Q: The target is a thioesterase family protein from Micrococcaceae.

Target sequence: MSPVSTNSSHGVSTTVQIHLRWGDMDAYGHVNNVQIVRLMEEARVLAFGTPSGTGAPESEDQPEVAAPIDLISSVPEGVLTLISEHTVRYRRQLPYRRQPVPVRLQITKVKAAAIEVGYEFIDPVTAEVAVTASSTMVFVDAESGRPVRLNDEQKARLHG

Starting minibinder: MTVTVSLDDDGNVTATVIYREDDRTLVVTGTRHAGEDDYTVTIKYLNGFADDFDDAIEAALRLFARLLRRS

Computed backbone of the complex, before any changes:
Amino acid sequence: MSPVSTNSSHGVSTTVQIHLRWGDMDAYGHVNNVQIVRLMEEARVLAFGTPSGTGAPESEDQPEVAAPIDLISSVPEGVLTLISEHTVRYRRQLPYRRQPVPVRLQITKVKAAAIEVGYEFIDPVTAEVAVTASSTMVFVDAESGRPVRLNDEQKARLHG
Amino acid sequence: MTVTVSLDDDGNVTATVIYREDDRTLVVTGTRHAGEDDYTVTIKYLNGFADDFDDAIEAALRLFARLLRRS
């Protein structure tokens, strides 16, 4: 019996490095479960790029750094990337780590006007997955609020 | 804000927080299956997409950590 899933049946993936702040810890020195959602957003910014309209300068003195997954730069002006759902599985506590926490992001599904993103937060000391998560990102026209379909080129980039 | 907690015959625990503001609804559901040490939380934004429920999400996540995390 042949296995069904392989890396060819999954979308593109990347691993980003998330620096913890002591302010994100609970009283026992573990990453506060509330902060995981904020760190998921940080991971998306590192993996996909800063959202449109942030006001960040793009000049020779501050050259644009290409995101590992070319998603946000390909979104037309006037299109918002919004979150409709998060799911987070808290498998084990993640202690404060002075070294960055690897977070693996993977596009797990590409829909007409949405994508699903999977996350694995990996303890850099034990190599164990502390948190798994997913997000549904929806593309909407800022003026009308209607869904905006991904084109064939965008879909091809996300399938890997 | 509405909070419900249930324990089914199999020992699964489900907690749900529903928060409504105007025509928008936030639903946060936490689940721990019997025999497992971990738990899962789903955060859904109904009738829109909103980043403005931070306090409600924080309260729900703190509650679920106390109810669903095994010590």

A: All structures and binding outcomes here are computed predictions, not measurements.

Q: Does the first step, Glu58Ile with Arg69Asn, improve the binder?

A: No, predicted binding is neither better nor worse. Ile58 rests against the target's Val34 as the glutamate does. The shorter Asn69 gives up arginine's hydrogen bond to target Asn33 and only grazes Gln93. The starting design remains the template, the best design so far, on which each step builds.

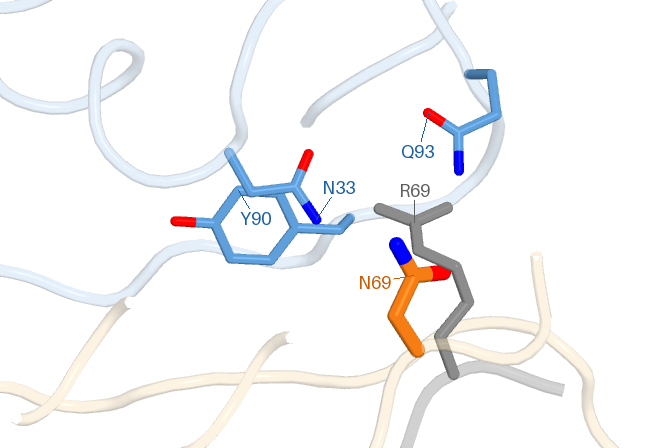
Binder substitution Arg69Asn, with the old side chain gray, the new one orange, and target Asn33, Tyr90 and Gln93 blue. The close-ups each come from a single predicted structure, whose polar contacts are dashed; the text follows the consensus of the predictions, so the two can differ.

Q: Were the binder to carry Asp38Tyr and Thr42Tyr, how would it fare?

A: Likely on par with the template. Tyr38 still lies against target Arg89 and Arg91 but, being uncharged, loses the salt bridge to Arg89. Tyr42 trades a hydrogen bond with target Thr87 for packing. A new hydrogen bond from binder Thr40 to target Arg89 may offset these losses.

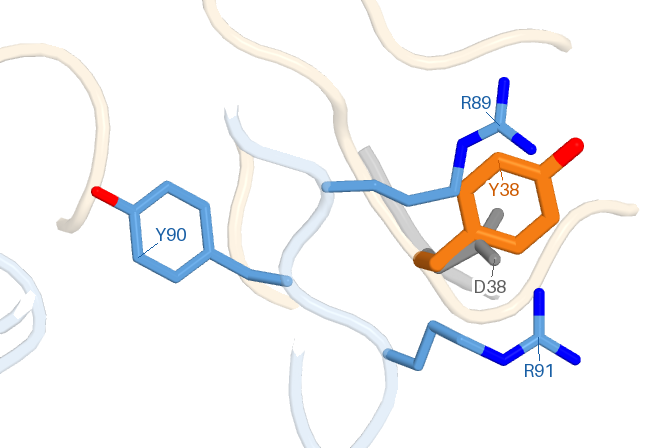
Binder Asp38Tyr beside target Arg89, Tyr90 and Arg91.

Q: Is the variant with Glu36Tyr and Val41Leu a stronger or weaker binder?

A: Weaker, by prediction. Loop position 36 makes no lasting target contact either way. Leu41 keeps valine's backbone hydrogen bond to target Val88 and its packing against Tyr90, yet other contacts slip, including binder Thr42's hydrogen bond to target Thr87. The longer leucine may nudge the binder's strand out of place, though its effect is not isolated.

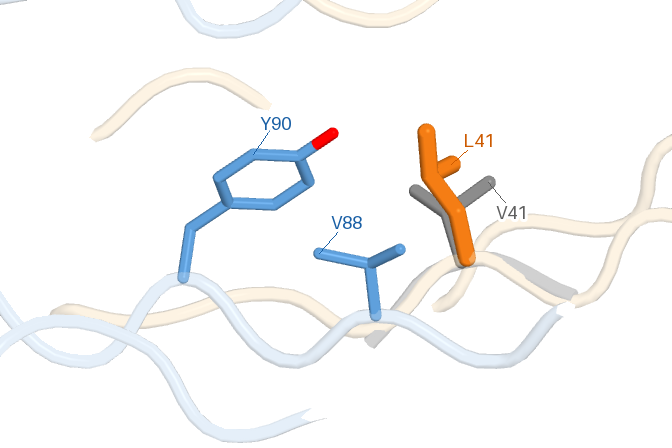
Binder Val41Leu with target Val88 and Tyr90.

Q: What do Phe49Thr and Arg69Thr do to affinity?

A: Nothing meaningful; predicted affinity holds steady. Phe49, in a binder loop, covers target Leu82, Ser84 and Val138, whereas threonine reaches only Leu82. Thr69 lets go of target Asn33 and Gln93. This template seems to depend little on either large side chain.

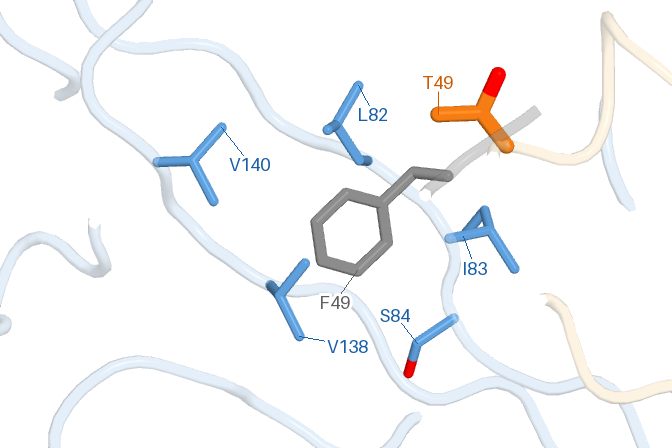
Binder Phe49Thr near target Leu82, Ser84 and Val138.

Q: Does Phe49Ala with Glu58Asp represent an improvement?

A: No, modelled binding is about the same. Ala49 sheds the ring's contacts and merely brushes target Ile83, while Asp58, on the binder's helix, stays against target Val34. Again the ring looks dispensable in this template.

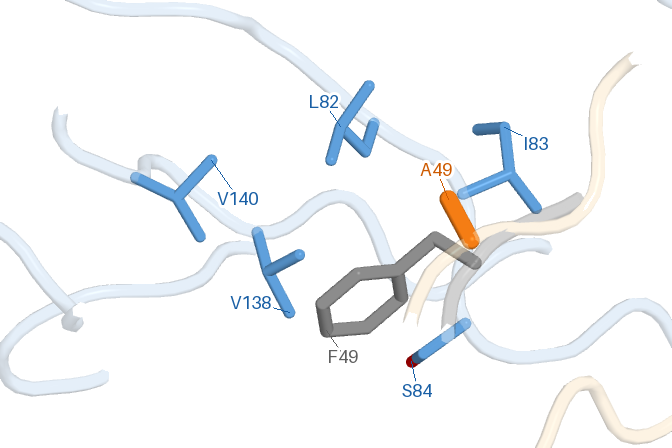
Binder Phe49Ala near target Leu82, Ile83 and Val138.

Q: How would the binder fare with Ile43Lys and Arg69Ala?

A: Likely far worse than the template. Binder Ile43 packs against target His86 and pairs with its backbone. In the variant, neither Lys43 nor Ala69 holds a target contact, and the binder sits in a different pose. Since earlier steps tolerate losing Arg69, the likelier cause is a charge placed in the middle of the paired strand.

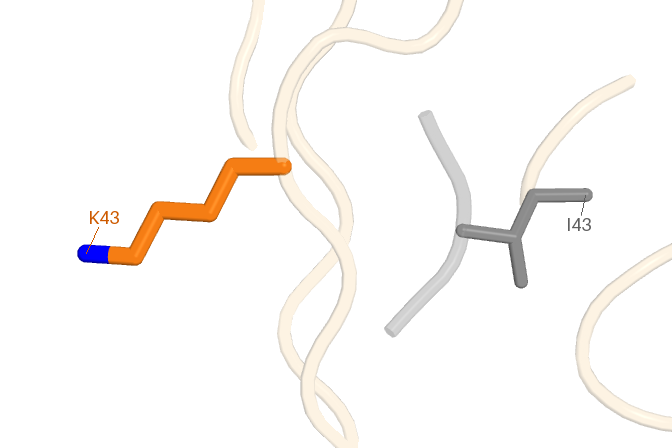
Binder Ile43Lys, with the old binder laid onto the new pose and no target residue near enough to draw.

Q: Is the binder stronger or weaker with Asp54Glu and Arg62Glu?

A: Neither; it is predicted to be about on par. Neither acid at helix position 54 engages the target. Glu62 keeps only a trace of arginine's contact with target Val34, which suggests that contact is minor.

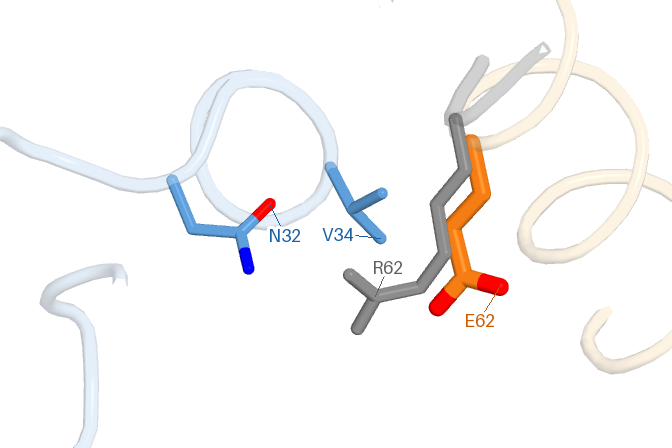
Binder Arg62Glu beside target Asn32 and Val34.

Q: What do Ala50Glu and Ala65Glu do to affinity?

A: They raise predicted affinity, and this variant becomes the template. Ala50 has no stable target contact, but Glu50 forms a salt bridge with target Arg44, a hydrogen bond to His86 and a backbone hydrogen bond with Ile83. Glu65 settles against target Asn33, which alanine only skims, although it nears the like-charged Asp26. Glutamate's reach and charge at 50 look like the main benefit, but the two substitutions are not separated.

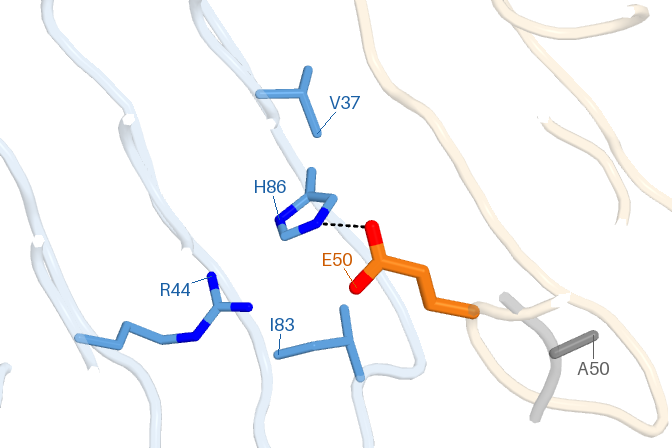
Binder Ala50Glu among target Val37, Arg44, Ile83 and His86.

Q: Does Ile43Tyr with Glu50His improve on that?

A: No, it is a large predicted regression. Tyr43 keeps the backbone pairing and even adds contact with target Val37 and a hydrogen bond to Tyr90. His50, however, loses glutamate's bonds to target Arg44, His86 and Ile83. That loss, crowding by the tyrosine ring, or both could be responsible.

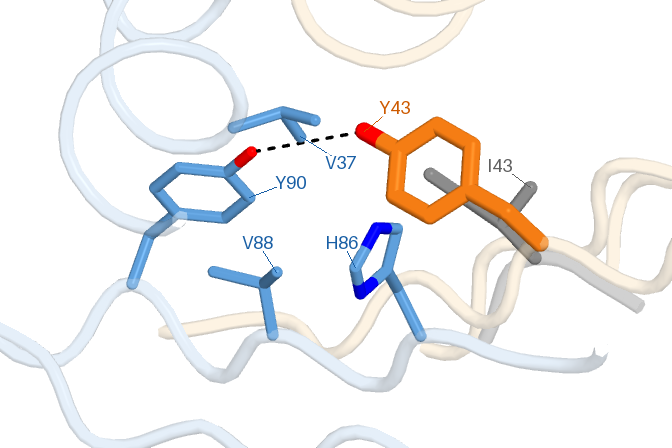
Binder Ile43Tyr among target Val37, His86, Val88 and Tyr90.

Q: Were the binder to carry Asp38Glu and Ile43Phe, how would it compare?

A: Likely worse than the template. Glu38 forms salt bridges with both target Arg89 and Arg91, where aspartate bridges only Arg89. Phe43 retains isoleucine's contacts with target His86. These contacts do not explain the decline.

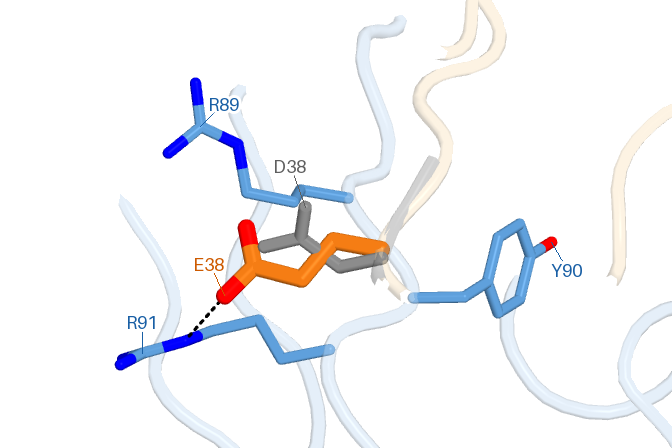
Binder Asp38Glu with target Arg89, Tyr90 and Arg91.

Q: Is it stronger or weaker than the template if Asp38Glu comes with Phe49Val instead?

A: Neither, in the predictions. Glu38 again bridges both target arginines. Val49 keeps target Leu82 but loses Ser84, and binder Glu50 loses its backbone bond to target Ile83. Because Asp38Glu is tolerated here, Ile43Phe is the likelier liability in the previous step.

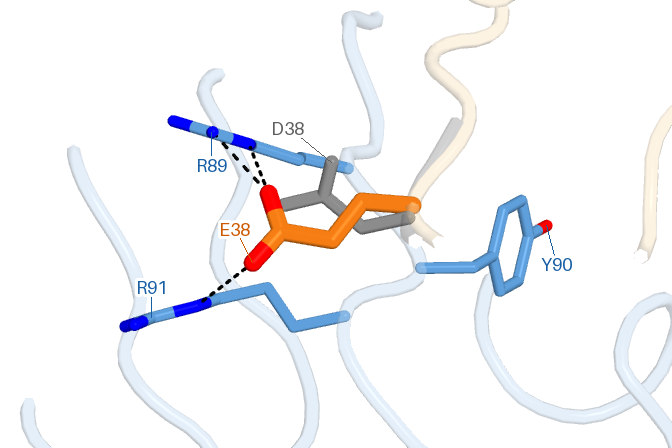
Binder Asp38Glu facing target Arg89, Tyr90 and Arg91.

Q: What do Tyr39Trp and Ile43His do to affinity?

A: They lower predicted affinity sharply. Both strand positions keep their backbone pairing, but Trp39 lacks tyrosine's hydrogen bond to target Asn33, and His43 sets a polar ring against target His86 in place of a hydrocarbon. Binder Val41 also leaves target Tyr90, and binder Glu50 loses its salt bridge. Backbone pairing alone appears insufficient.

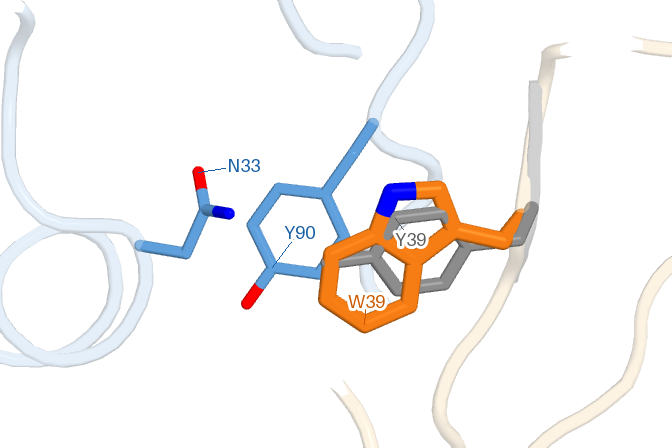
Binder Tyr39Trp beside target Asn33 and Tyr90.

Q: Is Tyr39Leu with Phe49Ile an improvement?

A: No, a predicted regression. Leu39 still pairs with and leans on target Tyr90, but has no hydroxyl to offer Asn33. Ile49 comes away from target Leu82 and Ser84, and binder Glu50 loses its backbone bond to target Ile83. Either substitution could contribute.

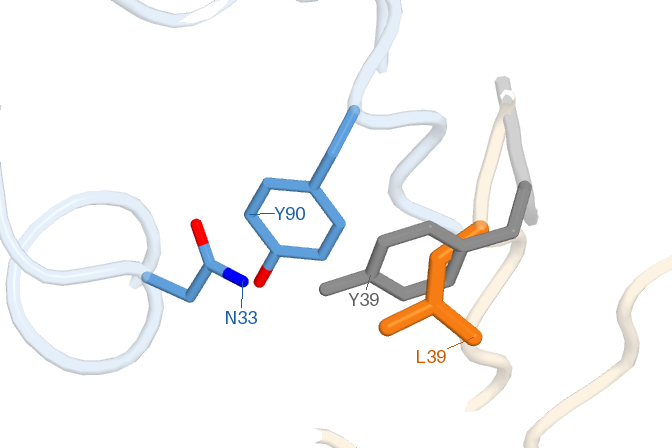
Binder Tyr39Leu beside target Asn33 and Tyr90.

Q: How would the binder fare carrying Tyr45Ser and Asp54Arg?

A: Likely better, so both substitutions join the template. Ser45 gives up tyrosine's packing against target Ile83 and Ser84 but preserves the backbone bond to Ser84. Arg54 forms a salt bridge with target Glu41, which neither aspartate nor glutamate can. The binder's helix gains other contacts too: Leu61 with target Asn33 and Val37, and Glu65 with target Asn32. The charge pair plausibly anchors the helix, though the smaller serine may also help it settle.

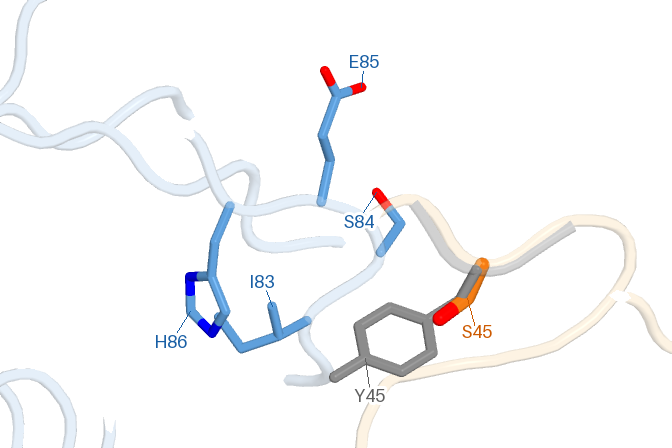
Binder Tyr45Ser along target Ile83, Ser84, Glu85 and His86.

Q: Is the variant with Ile43Thr and Leu61Arg stronger or weaker?

A: Much weaker, as modelled. Thr43 retains the backbone bond to target His86 but no longer packs against it. Arg61 still touches target Asn33 and Val37, but loses leucine's contact with Val34 and its backbone hydrogen bond to Asn33. Both put polar groups where hydrophobic ones sit, which probably loosens the interface.

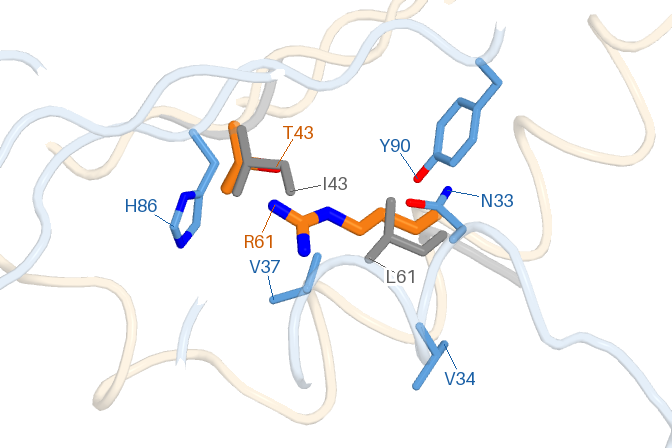
Binder Leu61Arg and Ile43Thr with target Asn33, Val34, Val37 and His86.

Q: What happens to affinity with Tyr39Phe and Ile43Ala?

A: Computed affinity falls steeply. Phe39 stays against target Tyr90 but, lacking the hydroxyl, loses the hydrogen bond to Asn33. Ala43 no longer packs against target His86. Both backbone bonds survive, so the missing side-chain atoms seem to matter, in unknown shares.

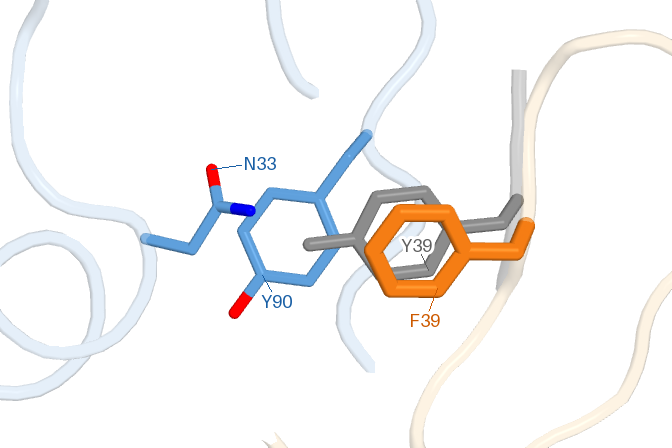
Binder Tyr39Phe beside target Asn33 and Tyr90.

Q: Does Ile43Val with Glu50Asp improve binding?

A: No, it is expected to bind worse. Each side chain is one carbon shorter. Val43 loses the packing against target His86, while Asp50 keeps glutamate's contacts with target Ile83 and His86. Binder Asp51 also comes close to the like-charged target Glu41. Lost packing at 43 fits the earlier pattern, but the aspartate may share the blame.

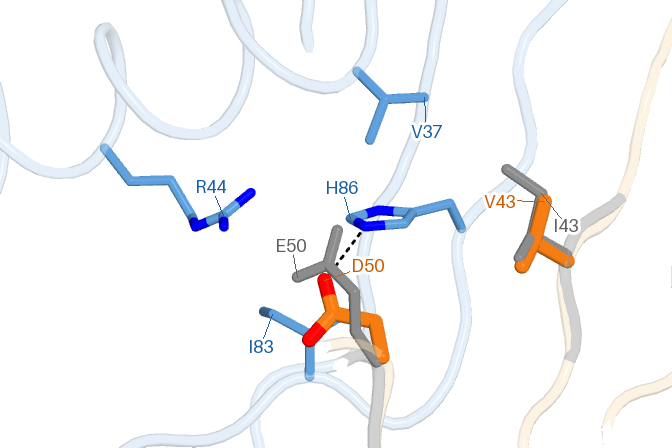
Binder Glu50Asp and Ile43Val with target Val37, Arg44, Ile83 and His86.

Q: Were the binder to carry Thr40Ser and Phe49Ile, how would it fare?

A: Likely far worse than the template. Ser40 rests against target Arg89, which threonine only grazes. In this template, binder Phe49 spreads over target Leu82, Ile83, Ser84, Val138 and Val140, and isoleucine keeps only Leu82. Binder Glu65 also loses contacts with target Asn32 and Asn33. Earlier templates tolerate threonine, alanine or valine at 49, so the ring may matter more now, or isoleucine may fit especially poorly. An effect of Ser40 cannot be excluded.

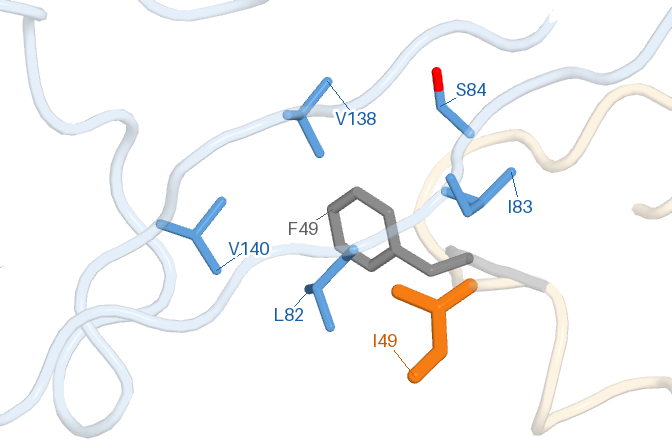
Binder Phe49Ile near target Leu82, Ile83, Ser84, Val138 and Val140.

Q: Which design comes out best overall?

A: The one carrying Tyr45Ser, Ala50Glu, Asp54Arg and Ala65Glu. It is predicted to bind far better than the starting design, and its interface is modelled with confidence.

Final sequence: MTVTVSLDDDGNVTATVIYREDDRTLVVTGTRHAGEDDYTVTIKSLNGFEDDFRDAIEAALRLFERLLRRS

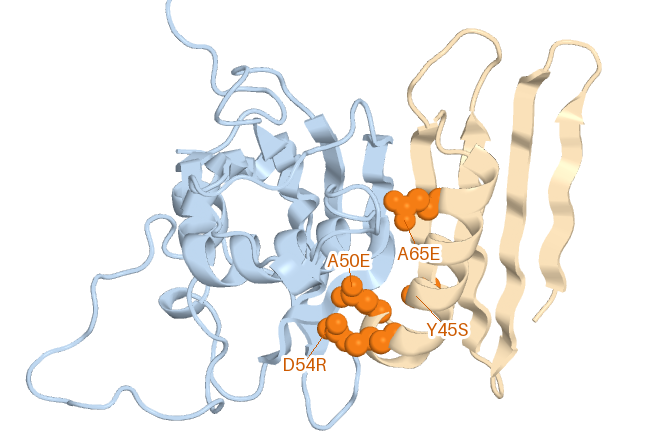
The whole final complex, with the target pale blue, the binder pale orange and the side chains that differ from the start as orange spheres.

Q: What does this target want from a binder?

A: The predictions favor a strand that extends the target's sheet, with binder positions 39, 41, 43 and 45 pairing backbone to backbone with target Tyr90, Val88, His86 and Ser84. They favor tyrosine at 39, whose hydroxyl can reach target Asn33, compact valine at 41 and isoleucine at 43. Every variant replacing Ile43, whether with a smaller, aromatic or charged residue, fares worse, though each carries another substitution too. Serine suffices at 45.

On the binder's helix, they favor long polar side chains matched to the target: Glu50 hydrogen-bonding to His86, and Arg54 pairing with Glu41. Glu50's salt bridge to target Arg44 is absent from the final model, so it may be secondary. Hydrophobic Leu61 suits target Val34 and Val37, and in the final design the binder's Phe49 suits the patch around target Leu82, Val138 and Val140.

Binder positions 38, 42, 58, 62 and 69 look more forgiving in the templates where they vary. The predictions argue against replacing Ile43, lengthening Val41, removing Tyr39's hydroxyl, putting a charge at 61 or isoleucine at 49, and giving up Glu50.